User: A phenylalanine on one helix of a sulfurtransferase from Candidatus Westeberhardia cardiocondylae meets several residues of this nanobody at once.

Target: MKSIKNVSVDSDGYLNNIFDWNKNIAIEIANCEGITLSEEHWKIINFFRSFYFHFNTLPSFRILVNKMLKEFENKKCNSCYLFYLFPGGPMKQAVKISGLPKQERCL

Starting nanobody: EVQLVESGGGLVQTGGSLRLSCTASGSLETFLRLGWYRQVPGTQYELVAGIPTREGTNYEDSVKGRFTISRDNAKNTLYLQMNSLKPEDTGMYYCAGEHRENLERSWGQGTQVTVSS

Here is the predicted structure of the unmutated complex.
């Protein structure tokens, strides 16, 4: 088993090298964001990572909400629940915890 | 659980070539991403080459143009073709993959690559 060494993050807390990511790093980033990762958080993280590596882009908020409808049996307020899981903003915090690049701003 | 086994390492002279293989005990499709890592003794692991897709292939700067990562899904095998080898390429090379279902990483046992002057 290979040991995980300290990895670098940028000034906003985003992982500098996305291939360094693992679940322990995700837990560390989440702790810095004030989040204890639950099973529901991990489903969203898995979705972000699977989407990114398949399509080479981040999912939109609309795509994320649609995924939640399928995963959480359509019994919860999906947008409100996303902010419950990620109080600092689901698109920002989920991307950061997933070890993916921050969304590019217009130049 | 899918096992990864590396092979193809060895001793080679500067300027030589080696092809590393990483055979999975099951489908490569179970991995979200796959890659080759290397470690010079006493240093950190570094990504050499990673592959989720053709457009997403990532190479460490010092190996660009010399190394090529590829996969053969029918053989459940990941390859690293290493050309124009230099002494600084010496190290233990590991195949690793992130599992799609649980995001855990699997590592092979490693294969030694030694490049002589």
């Amino acid at each position: 088993m290979k040991s995980i060494k300290n990895v670098s993050v940028d000034s906003d807390g985003y992982l500098n090298n996305i291939f360094d990511w693992n679940k322990n790093i995700a837990i560390e980033i989440a702790n810095c964001e004030g989040i204890t990762l639950s099973e529901e958080h991990w489903k969203i993280i898995n979705f972000f990572r699977s989407f990114y590596f398949h399509f080479n882009t981040l999912p939109s908020f609309r795509i994320l909400v649609n995924k939640m409808l399928k995963e959480f049996e359509n019994k919860k307020c999906n947008s409100c629940y996303l902010f419950y899981l990620f109080p600092g903003g689901p698109m920002k915090q989920a991307v950061k915890i997933s070890g993916l690049p921050k969304q590019e701003r217009c130049l | 659980e899918v096992q990864l086994v590396e092979s193809g390492g060895g001793l080679v002279q500067t300027g030589g070539s080696l092809r590393l293989s990483c055979t999975a005990s099951g489908s490569l499709e179970t991995f979200l991403r796959l890659g080759w890592y290397r470690q010079v003794p006493g240093t950190q692991y570094e990504l050499v080459a990673g592959i989720p897709t053709r457009e997403g292939t990532n190479y460490e700067d010092s190996v660009k143009g010399r190394f090529t990562i590829s996969r053969d899904n029918a053989k459940n095998t990941l390859y690293l073709q290493m050309n124009s080898l230099k002494p600084e390429d010496t190290g233990m090379y590991y195949c690793a993959g992130e599992h799609r279902e649980n995001l855990e990483r699997s590592w092979g046992q490693g294969t030694q690559v030694t490049v002589s002057s």

What surrounds it?

Expert: That is Phe19, with each chain numbered sequentially rather than by an antibody scheme. The target also offers aromatic Trp21 and Phe53 and positively charged Lys23 and Arg49. All structures and outcomes here are computed, not measured in a lab. Each round is compared with the template, the best design so far.

User: Do R33T and P52M make the binder stick better?

Expert: Yes, predicted binding improves, and both enter the template. In CDR1, Thr33 gives up the old arginine's hydrogen bonds to the target backbone but keeps touching Phe19 and Phe53, and no longer puts a positive charge beside the target's Arg49. In CDR2, Met52 reaches both phenylalanines, whereas proline reached only Phe53. Less repulsion, more hydrophobic contact or both could explain the gain.

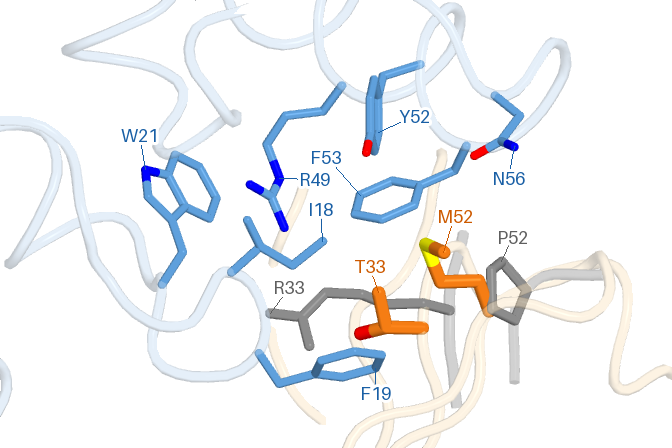
R33T and P52M near the target's Phe19, Arg49 and Phe53, with old side chains gray, new ones orange and target residues blue. Dashes in these pictures mark polar contacts in a single prediction; a bond that most other predictions lack is treated as absent in the text.

User: What would you expect E98D and E104W to do to binding?

Expert: Probably weaken it greatly, with no reliable pose predicted. These CDR3 glutamates form salt bridges, Glu98 with the target's Arg49 and Glu104 with its Lys23. Aspartate may be too short for the first, and tryptophan has no charge for the second.

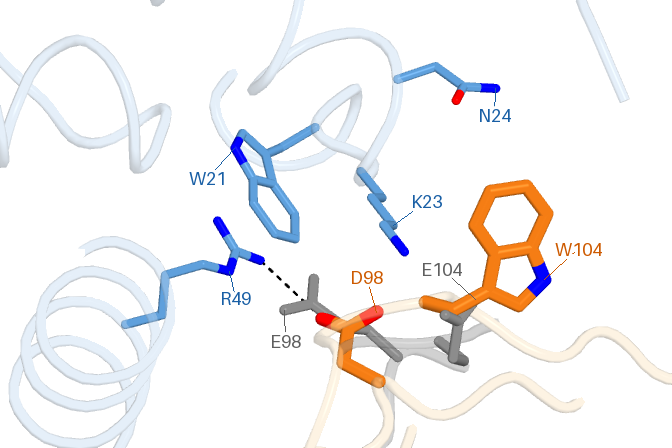
E98D and E104W near the target's Trp21, Lys23 and Arg49.

User: Suppose someone swaps in M52F. Is that an upgrade?

Expert: No, more of a wash in the prediction, so methionine stays. The ring meets the same target residues, Phe19 and Phe53, suggesting that either hydrophobic side chain serves. A new hydrogen bond from framework Gln44 to the target's Asn6 backbone brings no clear benefit.

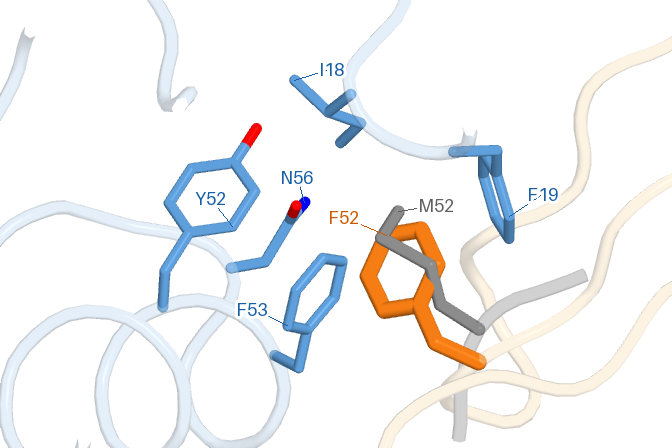
M52F beside the target's Ile18, Phe19 and Phe53.

User: Do T33R and L103R tighten binding?

Expert: No, predicted binding is far worse, and the model cannot place the binder confidently. In CDR3, Leu103 lies against the target's Trp21, Lys23 and Asn46, where arginine would bring positive charge near a lysine. Since the starting design docks with Arg33, L103R is the likelier cause, though it is not tested alone.

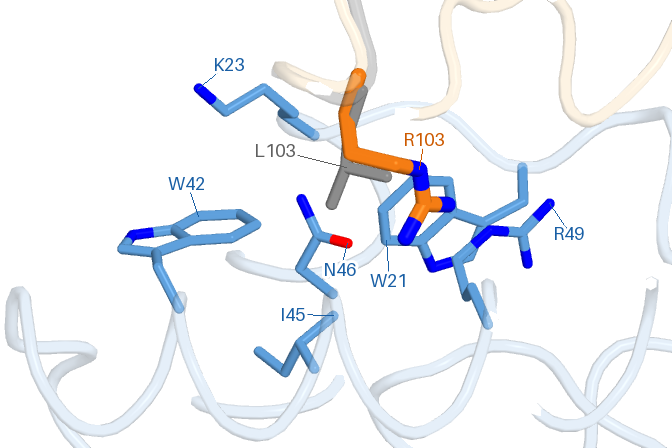
L103R laid onto the template's pose, among the target's Trp21, Lys23, Trp42 and Arg49.

User: What about the effect of L34V?

Expert: Probably nothing, so it is left out. Leu34 in CDR1 only grazes the target's Phe19, and valine has no consistent contact, so there seems little to lose. The binder's Arg54 gains a hydrogen bond to the target's His54 without shifting the outcome.

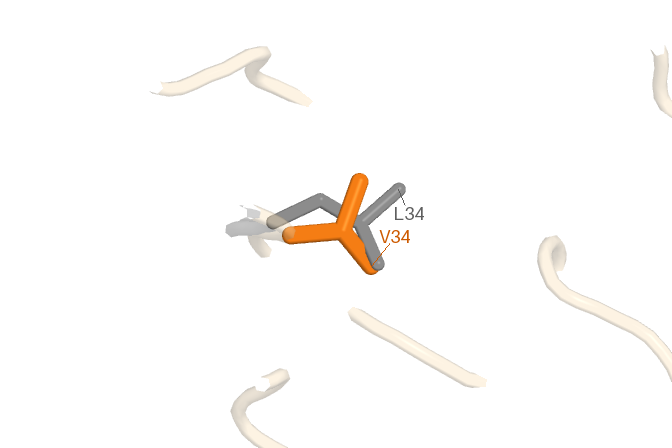
L34V, with no target residue close enough to be drawn.

User: Would L32F with E101S be an upgrade?

Expert: Yes, a predicted upgrade, and both are carried forward. Phe32 in CDR1 covers the target's Arg49, Ser50 and Phe53, just as leucine did. Ser101 in CDR3 only brushes the target's Asn46, where glutamate made a backbone hydrogen bond. These contacts do not explain the gain, and neither change can claim it alone.

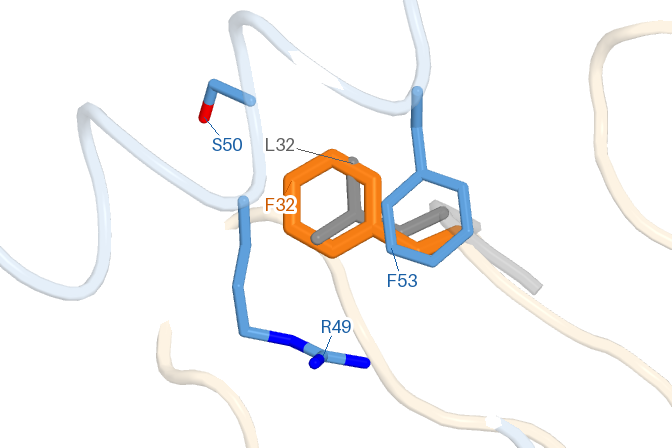
L32F against the target's Arg49, Ser50 and Phe53.

User: Do T30D and N102T help it hold on?

Expert: No, predicted binding stays roughly where it was, and the template is unchanged. Position 30 in CDR1 makes no lasting target contact with either residue. In CDR3, Thr102 turns a faint contact with the target's Lys23 into a backbone hydrogen bond, apparently worth little.

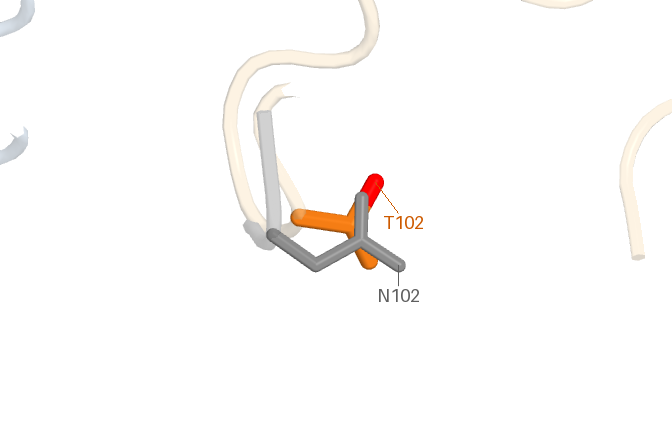
N102T, with no target residue near enough to show.

User: What do you expect from F32L and L34Y?

Expert: Probably weaker binding, so neither is kept. Leu32 retains the ring's three target partners, and Tyr34 merely skims the target's Phe19. The binder's Ser101 regains its bond to Asn46, but framework Tyr37 loses contact with the target's Ile4, and Tyr45 loses its backbone pairing with Ser3. Bulky Tyr34 may shift the framework, though that is an inference.

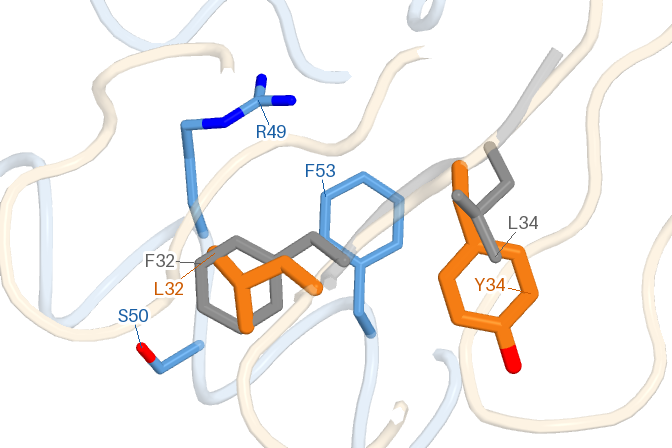
F32L and L34Y, with the target's Arg49, Ser50 and Phe53.

User: Suppose E98Q and L103F go in. An upgrade?

Expert: No, a predicted downgrade. Gln98 hydrogen-bonds to the target's Arg49 and the backbone of Trp21, but the salt bridge is gone. Phe103 keeps leucine's target neighbours, Trp21, Lys23, Trp42 and Asn46. The binder also loses Glu104's salt bridge and hydrogen bonds from Tyr37 and Asn58. Lost charge, extra bulk or both may be responsible.

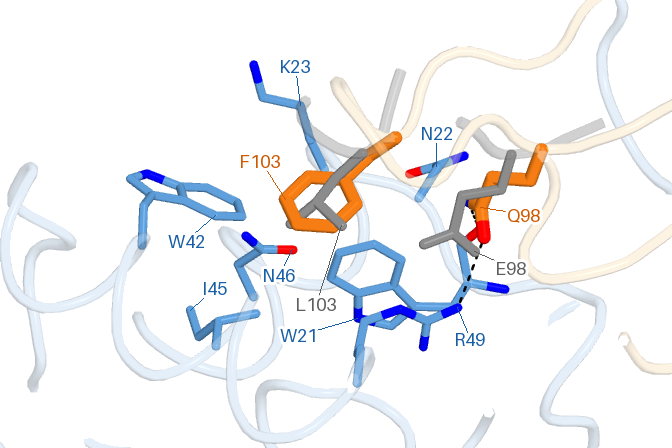
E98Q and L103F among the target's Trp21, Lys23, Trp42 and Arg49.

User: Does N102D make it stick better?

Expert: No, computed binding is about the same, so Asn102 remains. Aspartate could in principle pair with the target's Lys23, but like asparagine it hardly reaches it.

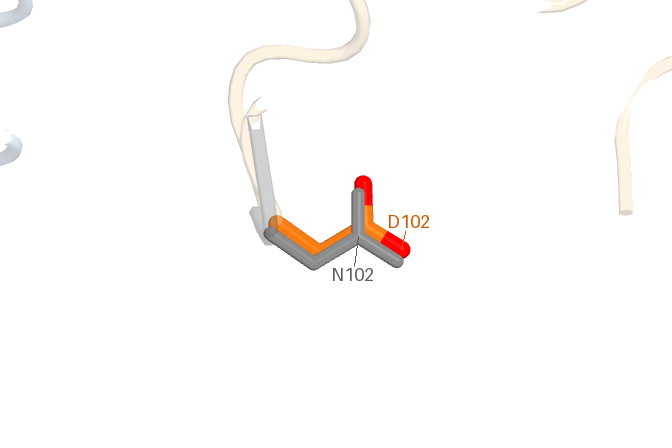
N102D, with no target residue within drawing range.

User: What would R54L, L103Y, E104D and R105Y do together?

Expert: Probably weaken binding severely, with no dependable pose. The binder's Arg54 in CDR2 has only faint contacts, but the CDR3 trio is closely engaged. Leu103 nestles by the target's Trp21 and Trp42, Glu104 pairs with Lys23, and Arg105 hydrogen-bonds to the backbone of Phe19 and Trp21. Two large rings and a shorter acid plausibly disrupt that fit, but the blame cannot be divided.

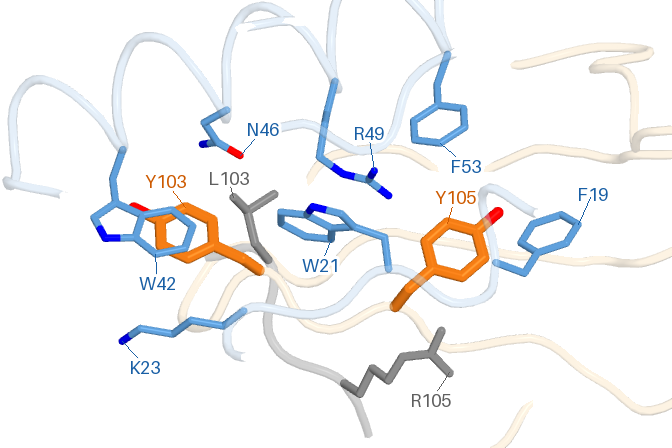
L103Y and R105Y near the target's Phe19, Trp21, Lys23 and Trp42.

User: Would swapping in F32L, T33K, E55G and R100M be an upgrade?

Expert: No, the prediction is a downgrade. Leu32 keeps the same partners, and position 55 in CDR2 stays out of steady contact. Met100 in CDR3 preserves the backbone bond to the target's Asn46 and adds contact with His54. Lys33 bonds to the target's Phe19 backbone but puts positive charge back beside Arg49, making it a plausible suspect.

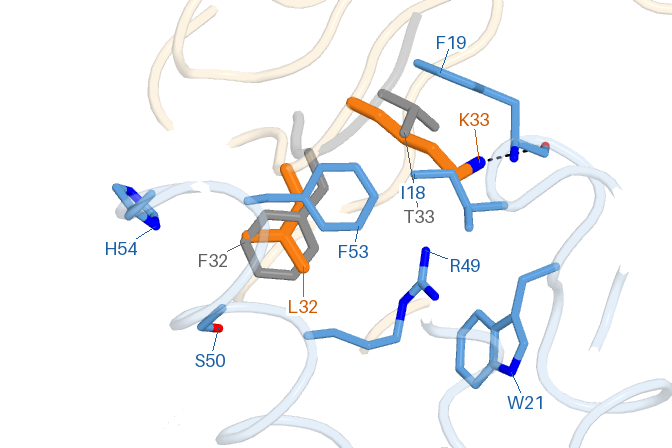
F32L and T33K near the target's Phe19, Arg49 and Phe53.

User: Do G50L and E104S improve binding?

Expert: No, it is predicted to be much worse, with no trustworthy pose. The binder's Gly50 in CDR2 sits just at the edge of the target's Phe19, so leucine may lack room. Serine at 104 also removes the charge that pairs with the target's Lys23. Either could be enough.

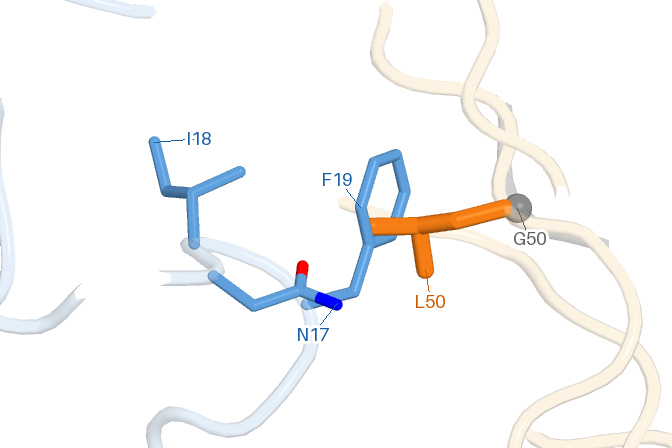
G50L laid onto the template's pose, beside the target's Asn17, Ile18 and Phe19.

User: What is your expectation for F32L with R105H?

Expert: Probably a large drop in binding. Leu32 loses touch with the target's Ser50, and His105 rests on Asn22 instead of bonding to the backbone of Phe19 and Trp21. The framework again loses its contacts with the target's Ser3 and Ile4. Small gains at the binder's Ser101 and Leu103 evidently do not compensate.

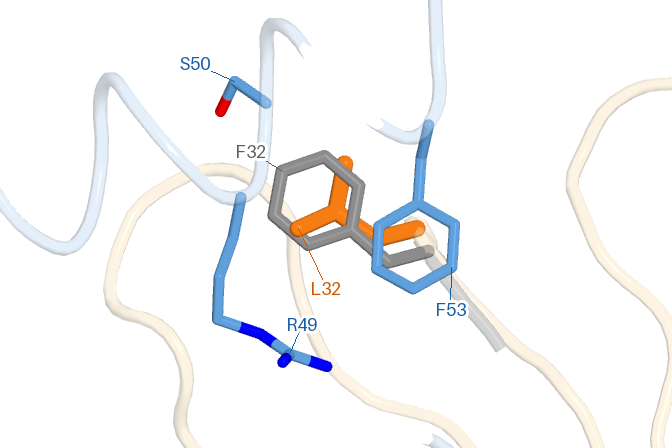
F32L by the target's Arg49, Ser50 and Phe53.

User: Suppose someone tries F32L, N58G, R100A and R105Q. Is that an upgrade?

Expert: Yes, a predicted upgrade, and all four join the template. Leu32 keeps its three partners, and Ala100 keeps the backbone bond to the target's Asn46. Gly58 in CDR2 loses a hydrogen bond to the target's Asn17 and most contact with Phe19, while Gln105 gives up arginine's hydrogen bonds. Elsewhere, the binder's Gln44, Met52 and Ser101 gain contacts with Ser3, Ile18 and Asn46, respectively.

Removing two arginines may suit a site bearing Lys23 and Arg49, though no change is isolated. Neither Phe32 nor Arg105 appears essential, despite the earlier losses.

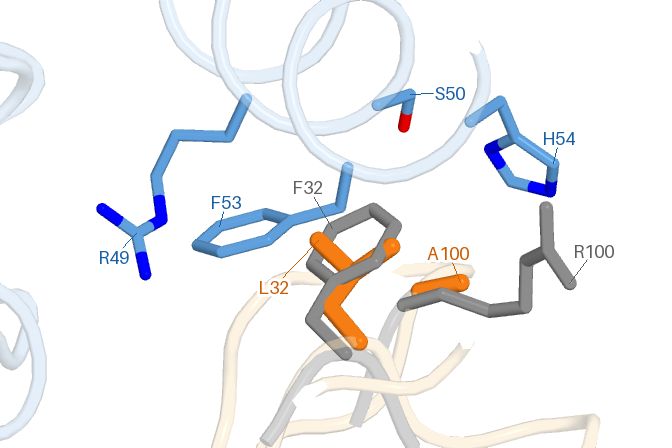
F32L and R100A near the target's Arg49, Ser50, Phe53 and His54.

User: Does T53L make the binder stick better?

Expert: Yes, modelled binding improves, and the change is kept. The binder's Thr53 in CDR2 touches the target's Phe53, while leucine reaches both Phe53 and His54. This change earns the credit alone, probably because a longer nonpolar side chain covers more of the two rings.

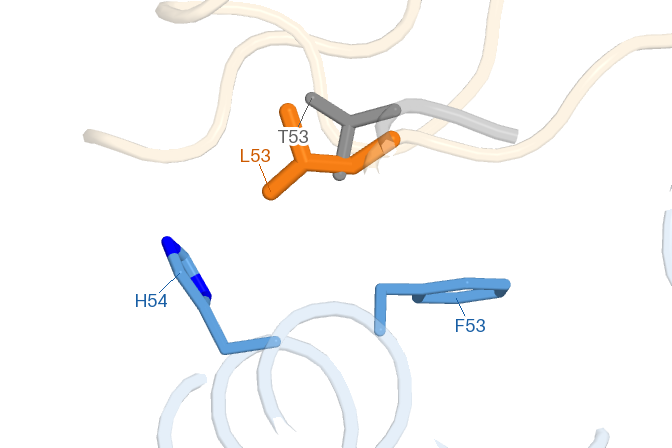
T53L against the target's Phe53 and His54.

User: What would you expect of T33M and G50W?

Expert: Probably far weaker binding, with the pose left uncertain. The binder's Thr33 already fits against the target's Phe19 and Phe53, and Gly50 borders Phe19. Enlarging both may crowd that ring. Both variants with a bulky residue at 50 lose their pose, although each carries a second change.

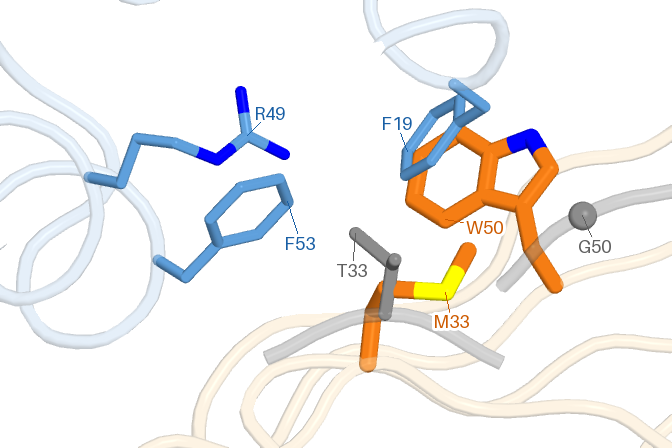
T33M and G50W around the target's Phe19, Arg49 and Phe53.

User: Would A100M be an upgrade?

Expert: No, the prediction is a wash, so alanine stays. Methionine adds contact with the target's His54, to no clear benefit. Both residues bond to the target's Asn46 through the backbone, which may be why the side chain matters little here.

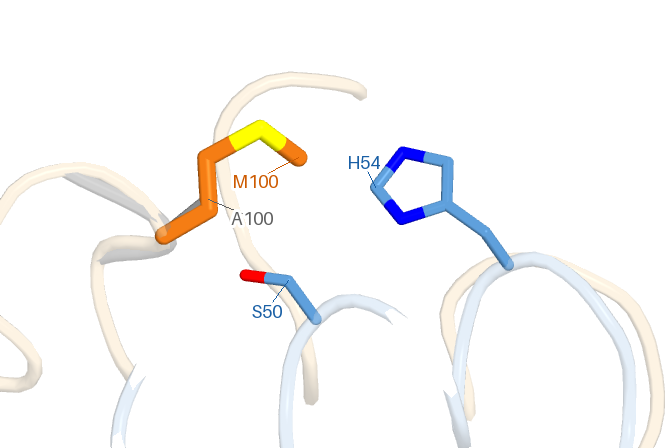
A100M near the target's Ser50 and His54.

User: Which design comes out best, and what does this target want?

Expert: The template after T53L, with a confident modelled interface and far better predicted binding than the start. It carries R33T, P52M, T53L, N58G, R100A, E101S and R105Q, with position 32 back to leucine.

Final nanobody: EVQLVESGGGLVQTGGSLRLSCTASGSLETFLTLGWYRQVPGTQYELVAGIMLREGTGYEDSVKGRFTISRDNAKNTLYLQMNSLKPEDTGMYYCAGEHASNLEQSWGQGTQVTVSS

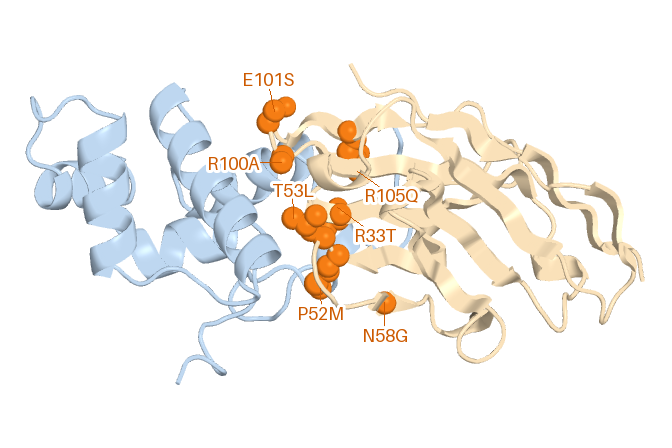
The final complex, with the target pale blue, the binder pale orange and side chains that differ from the start as orange spheres.

The predictions favor hydrophobic cover for the target's Phe19, Phe53 and His54, supplied by leucine or phenylalanine at binder position 32, methionine or phenylalanine at 52 and leucine at 53, alongside small, neutral Thr33. In CDR3, they favor Leu103 against the target's Trp21 and Trp42, with Glu98 and Glu104 pairing with Arg49 and Lys23. The backbone at binder positions 100 and 101 holds Asn46, while framework Tyr37, Gln44, Tyr45 and Trp107 engage the target's N-terminal stretch.

Designs fare worse in the predictions when they put positive charge at binder position 33 or 103, add bulk at 50 or 103, or replace either glutamate. Those warnings all come from combined changes, so the evidence for Leu53 is firmer than for any one of them.